Engineer: The target is a Salinivibrio solute-binding protein family 3/N-terminal domain-containing protein: MRLMVQWGCALLLLLPMITHAQPIRLTSGEYPPFISQHLPNQGPLTEIIVLATEEANLDVSFGYFPWHESMALAQQGQWDGTVGWAFTEERALDFIYSDAIYTESAVFFYLRDKAFDWSKPEDLAGLAVGVGLGYIDVKTLSQLQKSGIDVKLQEFAKEEDKLHALLNNQIDLALGNKDVLQHIIKTTLSTEQARQLTHHPHPFRVTPLHVLFSRQIEQGYDHSRAFNKGLRRIKTDGRYQAVWNQFRRQKMSE

The starting design is a 63-residue minibinder: DIVDILESILRFIARLQYRYGSRGSDEFLRFLFRLFRIVDRLYEFFDSIEDILRENGFDDFFR

Predicted complex (target, then binder):
């Protein structure tokens, strides 16, 4: 009886040690064309995260939830982190930020046959700018209007309608995420319509996105450092760019 | 108040970590960030109790 209790206690002490070699558990969500359970490799951002963690000799697994739930689960330490968020001071109270996994570039699209050049906000005066409904860029452009720059705003619920408004000369500029608008142009517009469109190389807004590691997780700093090392490696050896090259070459069907 | 001051300090530290990265021994900072959340949740809890007591006519309890 004493010997069986001793072996039972020894077995119970060993069980926690077996579970310590678990993958990094990250919450995620639907964010096509960058992240989706319905895309090859679950999208290019997911693929980048997997490559970076593998290069760091770590495993990763993903849980897909509504984005607000994904954030809450990671904040509480029920998951090790969450993917694809911009920096805010409020979020940084609860999370350690990785290096950027993707940098959103909001650029001006315009008709190729129209002259457009810009380097400062004053160059937008007299122009009508289409912007996505509820985008941070609405606030920024509104502040420029209040400062005396005669820029006209038109908001669009759908990015596709913004591009059509540009093609129909209803707006002068379409402001949006470069990769999203290029994807829509390739997948929804005719070849002739696509040829009419170009974008200015100088971005209006540049917003880094990160993996966020929970401050409730003891290994959070170690996970972030290891991830950043792997991310730097895949950027240096060309694998990062290869993921994006493959994404841009594909006519994404959804 | 003290919670607001601690929050301001931690926002500043978090901004530095974001810009310059985290270095070495972050155990003390991890403790401070966790402590802040515990204290903040306690303040919200007591605010909720105060609201319930005031709504039920116990205003004198807070004098």
């Amino acid at each position: 009886m004493r010997l069986m209790v001793q072996w039972g206690c020894a077995l119970l002490l060993l069980l926690p040690m077996i579970t310590h070699a678990q993958p990094i558990r990250l919450t995620s969500g639907e964010y096509p064309p960058f992240i989706s359970q319905h895309l090859p490799n679950q999208g290019p951002l997911t693929e980048i995260i997997v490559l970076a963690t593998e290069e760091a000799n770590l495993d990763v697994s993903f849980g897909y939830f509504p984005w607000h739930e994904s954030m809450a689960l990671a904040q509480q330490g029920q998951w090790d982190g969450t993917v694809g968020w911009a920096f805010t001071e409020e979020r940084a109270l609860d999370f350690i930020y990785s290096d950027a996994i993707y940098t959103e570039s909001a650029v001006f699209f315009y008709l190729r046959d129209k002259a457009f050049d810009w380097s400062k906000p004053e160059d937008l005066a007299g122009l009508a700018v289409g912007v996505g409904l509820g985008y941070i860029d609405v606030k920024t452009l509104s502040q420029l209007q209040k400062s005396g720059i005669d820029v006209k705003l038109q908001e669009f619920a759908k990015e596709e309608d913004k591009l059509h408004a540009l093609l129909n000369n209803q707006i002068d500029l379409a402001l949006g995420n470069k990769d999203v608008l290029q994807h829509i142009i390739k997948t929804t517009l005719s070849t002739e319509q696509a040829r009419q469109l170009t974008h200015h190389p100088h971005p209006f807004r540049v917003t880094p996105l990160h993996v966020l590691f929970s401050r409730q997780i003891e290994q959070g700093y170690d996970h972030s450092r290891a991830f950043n090392k792997g991310l730097r490696r895949i950027k240096t050896d060309g694998r990062y760019q290869a993921v994006w090259n493959q994404f841009r070459r594909q006519k994404m069907s959804e | 108040d003290i919670v607001d001051i601690l929050e301001s300090i931690l926002r500043f530290i978090a901004r530095l970590q974001y810009r310059y990265g985290s270095r070495g021994s972050d155990e003390f900072l991890r403790f401070l960030f966790r402590l802040f959340r515990i204290v903040d949740r306690l303040y919200e809890f007591f605010d909720s109790i105060e609201d319930i007591l005031r709504e039920n006519g116990f205003d004198d309890f807070f004098r």

Where do they meet?

Analyst: Two binder helices and their connecting loop lie against the target's helical stretch from Glu89 to Leu93, its aromatic Phe87, Tyr97 and His210, and a patch around Arg215, Tyr221 and Arg225. Every structure and binding outcome here is computed from a model, not measured. Mutations are always in the binder, and partners numbered above 63 belong to the target.

Engineer: The first candidate has Tyr18→Asn, Arg30→Gln and Arg34→Lys. In helix 1, Tyr18 packs on Phe87, Tyr97 and His210, hydrogen-bonding to the last. In helix 2, Arg30 touches Glu218, and Arg34 hydrogen-bonds to Gln216's backbone. True or false: this costs some binding.

Analyst: True, predicted binding falls. No reliable pose emerges. Losing the aromatic ring may matter, but the mutations can't be separated.

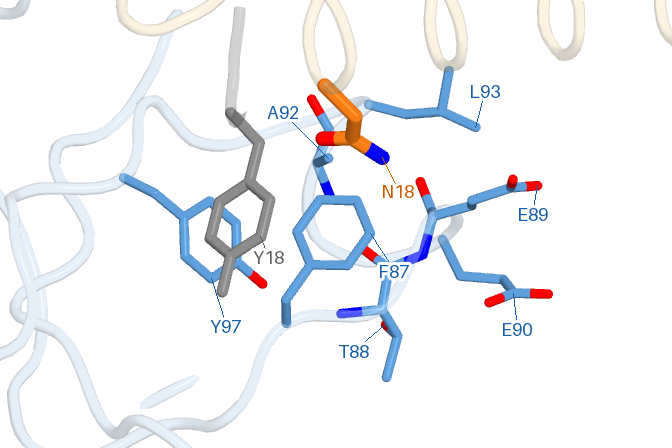
Tyr18→Asn overlaid on the earlier pose near Phe87 and Tyr97, with the old side chain gray, the new one orange and target residues blue. In every panel, a dashed line is a polar contact in that particular model; some don't hold up in repeat predictions, and the text doesn't count them.

Engineer: Is binding lower or higher after Arg34→Met alone, at that contact with Gln216?

Analyst: Lower, in the prediction, and the binder's placement is uncertain. Methionine's side chain cannot donate a hydrogen bond, which may explain it.

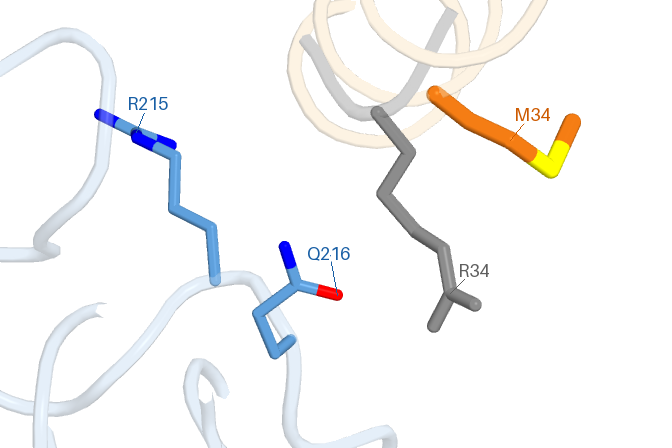
Arg34→Met beside the target's Arg215 and Gln216.

Engineer: Would you expect Glu7→Asn, Ala14→Phe and Phe33→Leu to help? Glu7 and Ala14 in helix 1 touch Leu93 and Ala92, respectively; Phe33 in helix 2 meets Leu93 and Arg215.

Analyst: No, they should hinder engagement. The model settles on no clear pose. Phenylalanine might be too bulky opposite Ala92.

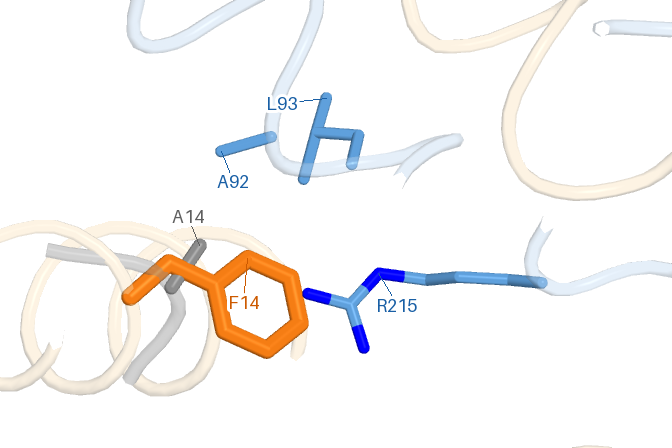
Ala14→Phe near the target's Ala92, Leu93 and Arg215.

Engineer: Ser22, in the loop, rests against Tyr221. True or false: Ser22→Tyr costs binding.

Analyst: False; the predicted gain is large, making this the best design so far. Tyr22 packs against Ile96, Tyr97 and Tyr221 and hydrogen-bonds to Tyr97's backbone, while its own backbone bonds to Tyr221. Ring and hydroxyl probably anchor the loop together. Arg30 moves from Glu218 to Tyr221, and the binder gives up Arg11's salt bridge to Glu89 and Gln17's hydrogen bond to Tyr221.

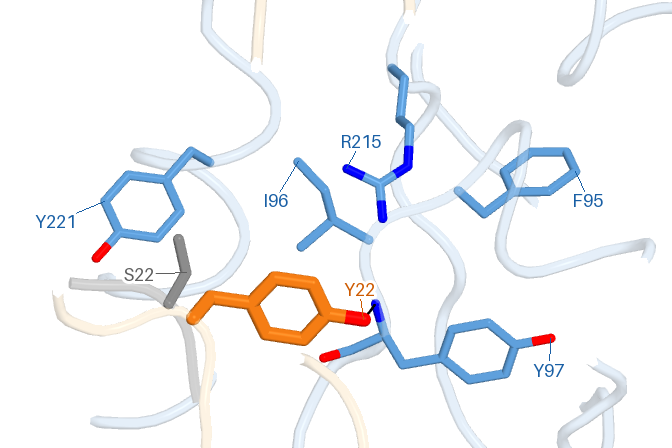
Ser22→Tyr among the target's Ile96, Tyr97 and Tyr221.

Engineer: With Tyr22 kept, is binding lower or higher after Leu10→Asn, Ala14→Leu and Arg15→Glu in helix 1? Leu10 grazes Leu93, Ala14 touches Ala92, and Arg15 packs on Phe87 and forms a salt bridge with Glu89.

Analyst: Much lower by prediction, without a dependable pose. Glutamate facing Glu89 could turn attraction into repulsion, and leucine could crowd Ala92.

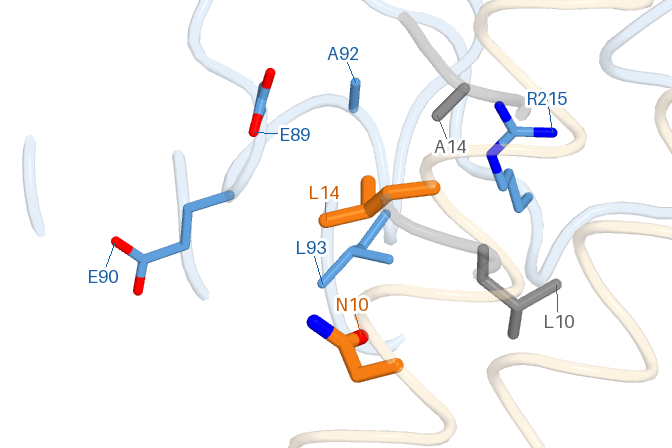
Ala14→Leu and Leu10→Asn overlaid on the earlier pose near Ala92 and Leu93.

Engineer: Would Arg15→Leu, Phe36→Thr and Arg37→Phe help? Arg15 pairs with Glu89; in helix 2, Phe36 brushes Leu93 and Arg37 pairs with Asp94.

Analyst: No, they should hinder engagement badly. No pose is trustworthy, but replacing two salt-bridging arginines with hydrophobic residues plausibly suits this acidic surface poorly.

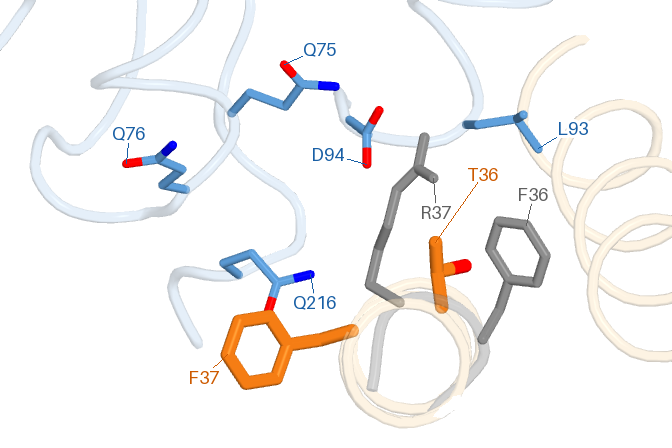
Arg37→Phe and Phe36→Thr overlaid on the earlier pose near Leu93 and Asp94.

Engineer: Next come Glu7→Arg, Arg11→Lys and Phe12→Val in helix 1. Glu7 touches Leu93, Arg11 now touches Glu90 and Leu93, and Phe12 has no steady partner. True or false: these cost binding.

Analyst: False; predicted binding improves, giving a new best design so far. Arg7 still meets Leu93. Lys11 packs on Glu89, Glu90 and Leu93 and forms a salt bridge with Glu90, while Val12 has no lasting contact. More positive charge near those glutamates may help, though no mutation earns the credit alone.

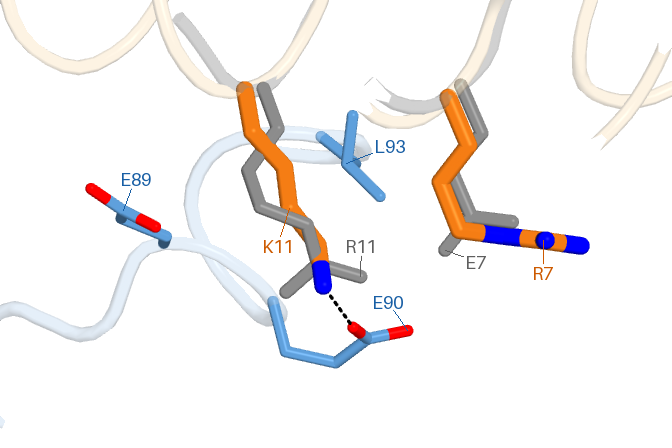
Arg11→Lys and Glu7→Arg beside the target's Glu89, Glu90 and Leu93.

Engineer: Carrying those forward, is binding lower or higher after Tyr18→Ala, Arg30→Ala and Arg41→Gln? Tyr18 sits in the aromatic cluster, Arg30 lies on Tyr221, and Arg41 in helix 2 skims Gln76.

Analyst: Far lower, the model predicts, and placement is unresolved. The two alanines probably strip away too much packing surface.

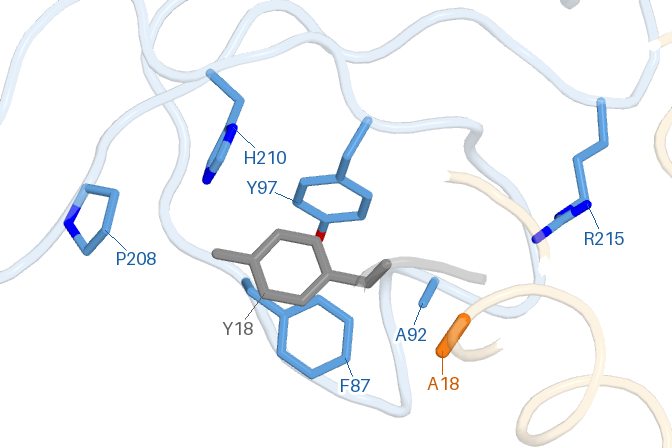
Tyr18→Ala overlaid on the earlier pose near Phe87, Tyr97 and His210.

Engineer: Would you expect Tyr18→Ile, Tyr22→Phe and Arg30→Glu to help? Both tyrosines pack on Tyr97 and make hydrogen bonds; Arg30 contacts Tyr221.

Analyst: No, engagement should suffer greatly. No convincing pose appears. Both hydroxyls vanish, and Glu30 brings negative charge toward Glu218 and Asp222; either could contribute.

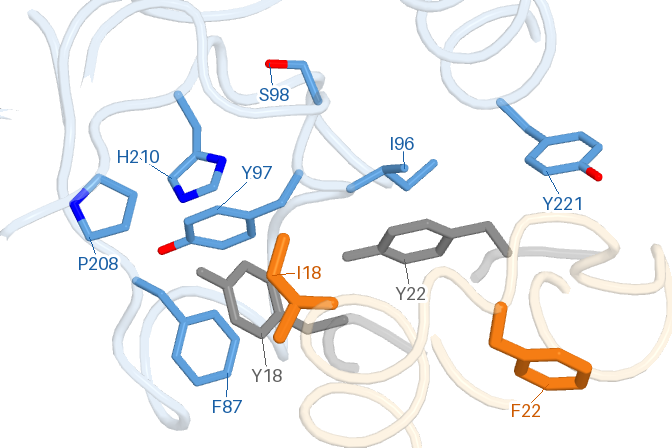
Tyr18→Ile and Tyr22→Phe near the target's Phe87, Tyr97, His210 and Tyr221.

Engineer: Asp26 in helix 2 began paired with Arg225 but now lacks a steady partner. True or false: Asp26→Glu costs binding.

Analyst: True, predicted binding drops. Yet the longer Glu26 packs on Tyr221 and forms a salt bridge with Arg225. The contacts don't explain the loss.

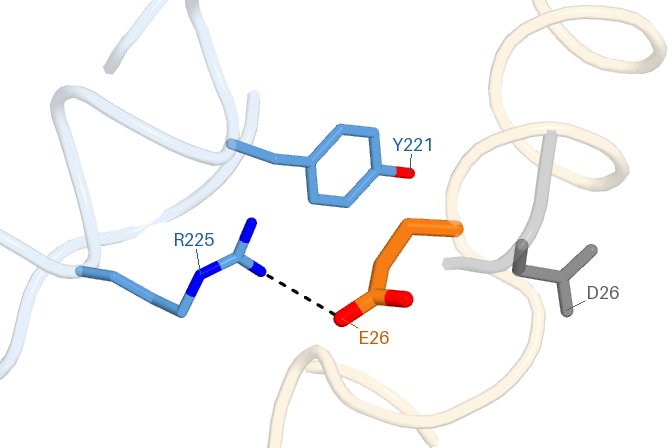
Asp26→Glu beside the target's Tyr221 and Arg225.

Engineer: Is binding lower or higher after Arg7→Ala, Gly24→Ile and Arg30→Ile? Arg7 lies on Leu93, Gly24 in the loop grazes Tyr221 and Arg225, and Arg30 lies on Tyr221.

Analyst: Predicted to be much lower. Ala7 hardly reaches Leu93, Ile24 has no stable partner, and Ile30 keeps Tyr221. The binder shifts, gaining a hydrogen bond from Arg37 to Leu93's backbone but losing Ala14 on Ala92, Arg15 on Phe87 and Gln17's bond to Arg215. Loosening helix 1 probably outweighs the gain.

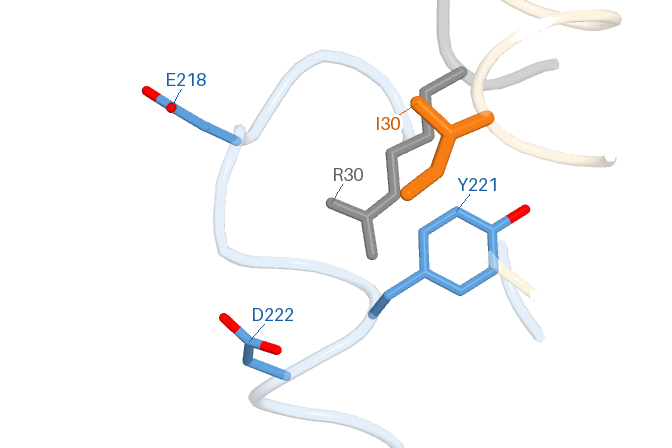
Arg30→Ile near the target's Glu218, Tyr221 and Asp222.

Engineer: Would Tyr18→Phe, Tyr22→Met and Arg30→Met help? Tyr18 bonds to His210, Tyr22 to Tyr97's backbone, and Arg30 touches Tyr221.

Analyst: No, the model expects a large loss. Phe18 keeps the aromatic packing without the hydrogen bond, Met22 holds nothing steadily, and Met30 touches Glu218 instead. Hydrophobic bulk apparently cannot replace this set of contacts.

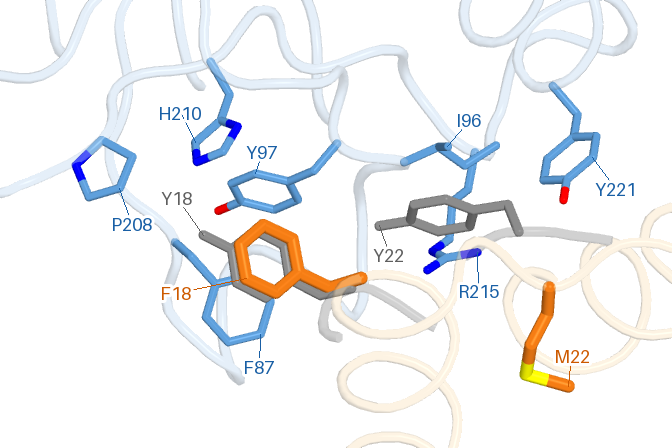
Tyr18→Phe and Tyr22→Met near the target's Phe87, Tyr97, His210 and Tyr221.

Engineer: Take Ala14→Gln, Arg15→Met and Phe33→Trp. Ala14 faces Ala92, Arg15 meets Phe87 and Glu89, and Phe33 meets Leu93 and Arg215. True or false: these cost binding.

Analyst: True, and the predicted loss is large, with no credible pose. Crowding at 14 or 33 and the missing charge at 15 are all possible causes.

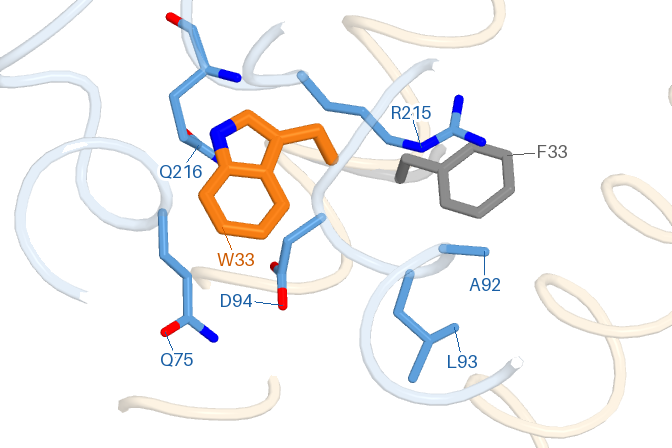
Phe33→Trp overlaid on the earlier pose near Leu93 and Arg215.

Engineer: Is binding lower or higher after Tyr22→Phe, Gly24→Val and Arg30→Glu? All three old residues touch Tyr221, Gly24 only lightly, and Tyr22 also holds Ile96 and Tyr97.

Analyst: Far lower in the model. Neither Phe22 nor Val24 keeps a steady contact, though Glu30 stays on Tyr221. The pose moves: Asp26 pairs with Arg225, while helix 1 loses contacts with Ala92, Phe87 and Arg215. The missing hydroxyl or a branched residue in place of glycine may unsettle the loop.

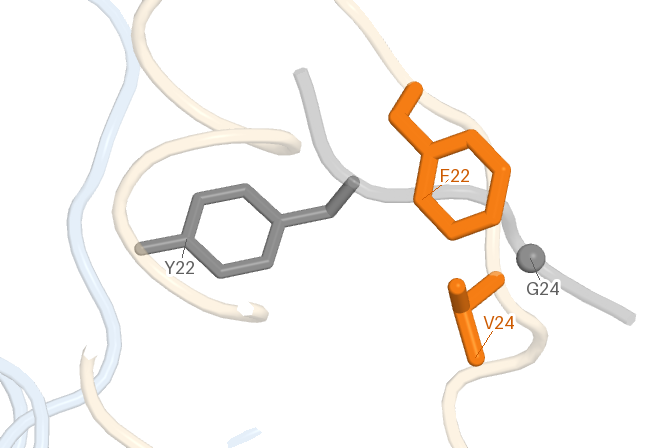
Tyr22→Phe and Gly24→Val with the old binder overlaid on the new pose, and no target residue close enough to draw.

Engineer: Would you expect Tyr22→Ser, Gly24→Ala and Asp26→Glu to help? Tyr22 holds Ile96, Tyr97 and Tyr221, Gly24 skims Tyr221 and Arg225, and Asp26 has no regular partner.

Analyst: Yes, they should help, and this becomes the best design so far. The binder repositions. Ser22 hydrogen-bonds to Asp99, Glu26 pairs with Arg225, and Ala24 has no steady contact. Arg30 gains a backbone hydrogen bond to Tyr221, Phe33 trades Leu93 and Arg215 for Ile96 and Tyr221, and Arg15 leaves Phe87. Since Tyr22 alone beat serine and Glu26 alone hurt, the benefit seems to depend on the combination and its new pose.

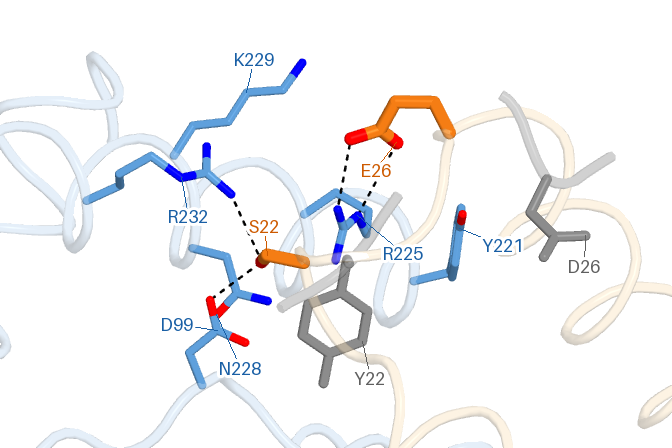
Tyr22→Ser and Asp26→Glu near Asp99, Tyr221 and Arg225, with the old binder overlaid on the new pose.

Engineer: From there, consider Leu29→Gln, Arg30→His and Leu42→Pro in helix 2. Leu29 brushes Tyr221 and Arg225, Arg30 packs on and bonds to Tyr221 and pairs with Asp222, and Leu42 has no steady partner. True or false: these cost binding.

Analyst: True, predicted binding declines. Gln29 still only brushes its neighbors, and His30 keeps just the backbone bond. Arg7 leaves Leu93, although Leu10 gains it, Arg15 regains Phe87, and Ser22's backbone bonds to Asp99. The lost salt bridge may matter, and Pro42, without target contacts, could disrupt the helix.

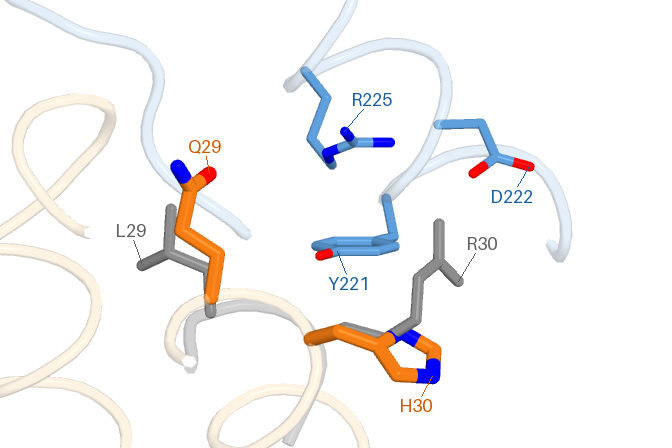
Arg30→His and Leu29→Gln beside the target's Tyr221, Asp222 and Arg225.

Engineer: Which design is best overall?

Analyst: The one carrying Glu7→Arg, Arg11→Lys, Phe12→Val, Gly24→Ala and Asp26→Glu, with serine restored at 22. It has a confidently modeled interface and is predicted to bind far better than the start.

Its sequence is: DIVDILRSILKVIARLQYRYGSRASEEFLRFLFRLFRIVDRLYEFFDSIEDILRENGFDDFFR

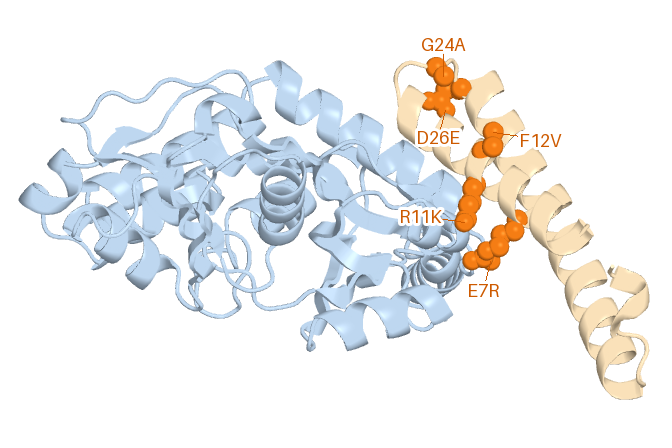
The whole final complex, with the target pale blue, the binder pale orange and side chains that differ from the start as orange spheres.

Engineer: What does this target want from a binder?

Analyst: The predictions favor long, positive side chains at binder positions 7, 11 and 15, facing the target's Glu89 and Glu90, and a small Ala14 against Ala92. They favor Gln17 bonding to Arg215, and Tyr18 offering both ring and hydroxyl to the Phe87, Tyr97 and His210 cluster. In helix 2, Arg30 holds Tyr221 and Asp222, Phe33 covers Ile96 and Tyr221, and Phe36 covers Leu93 and Arg215. Position 22 does best with a hydroxyl matched to the pose: tyrosine reaching Tyr97, or serine reaching Asp99 alongside Ala24 and a Glu26 paired with Arg225.

They disfavor methionine at 34 and Glu26 alone, each judged in an earlier pose. Evidence from combined mutations also argues against enlarging 14, branching at 24, putting phenylalanine or methionine at 22, and replacing Arg15, Tyr18 or Arg30.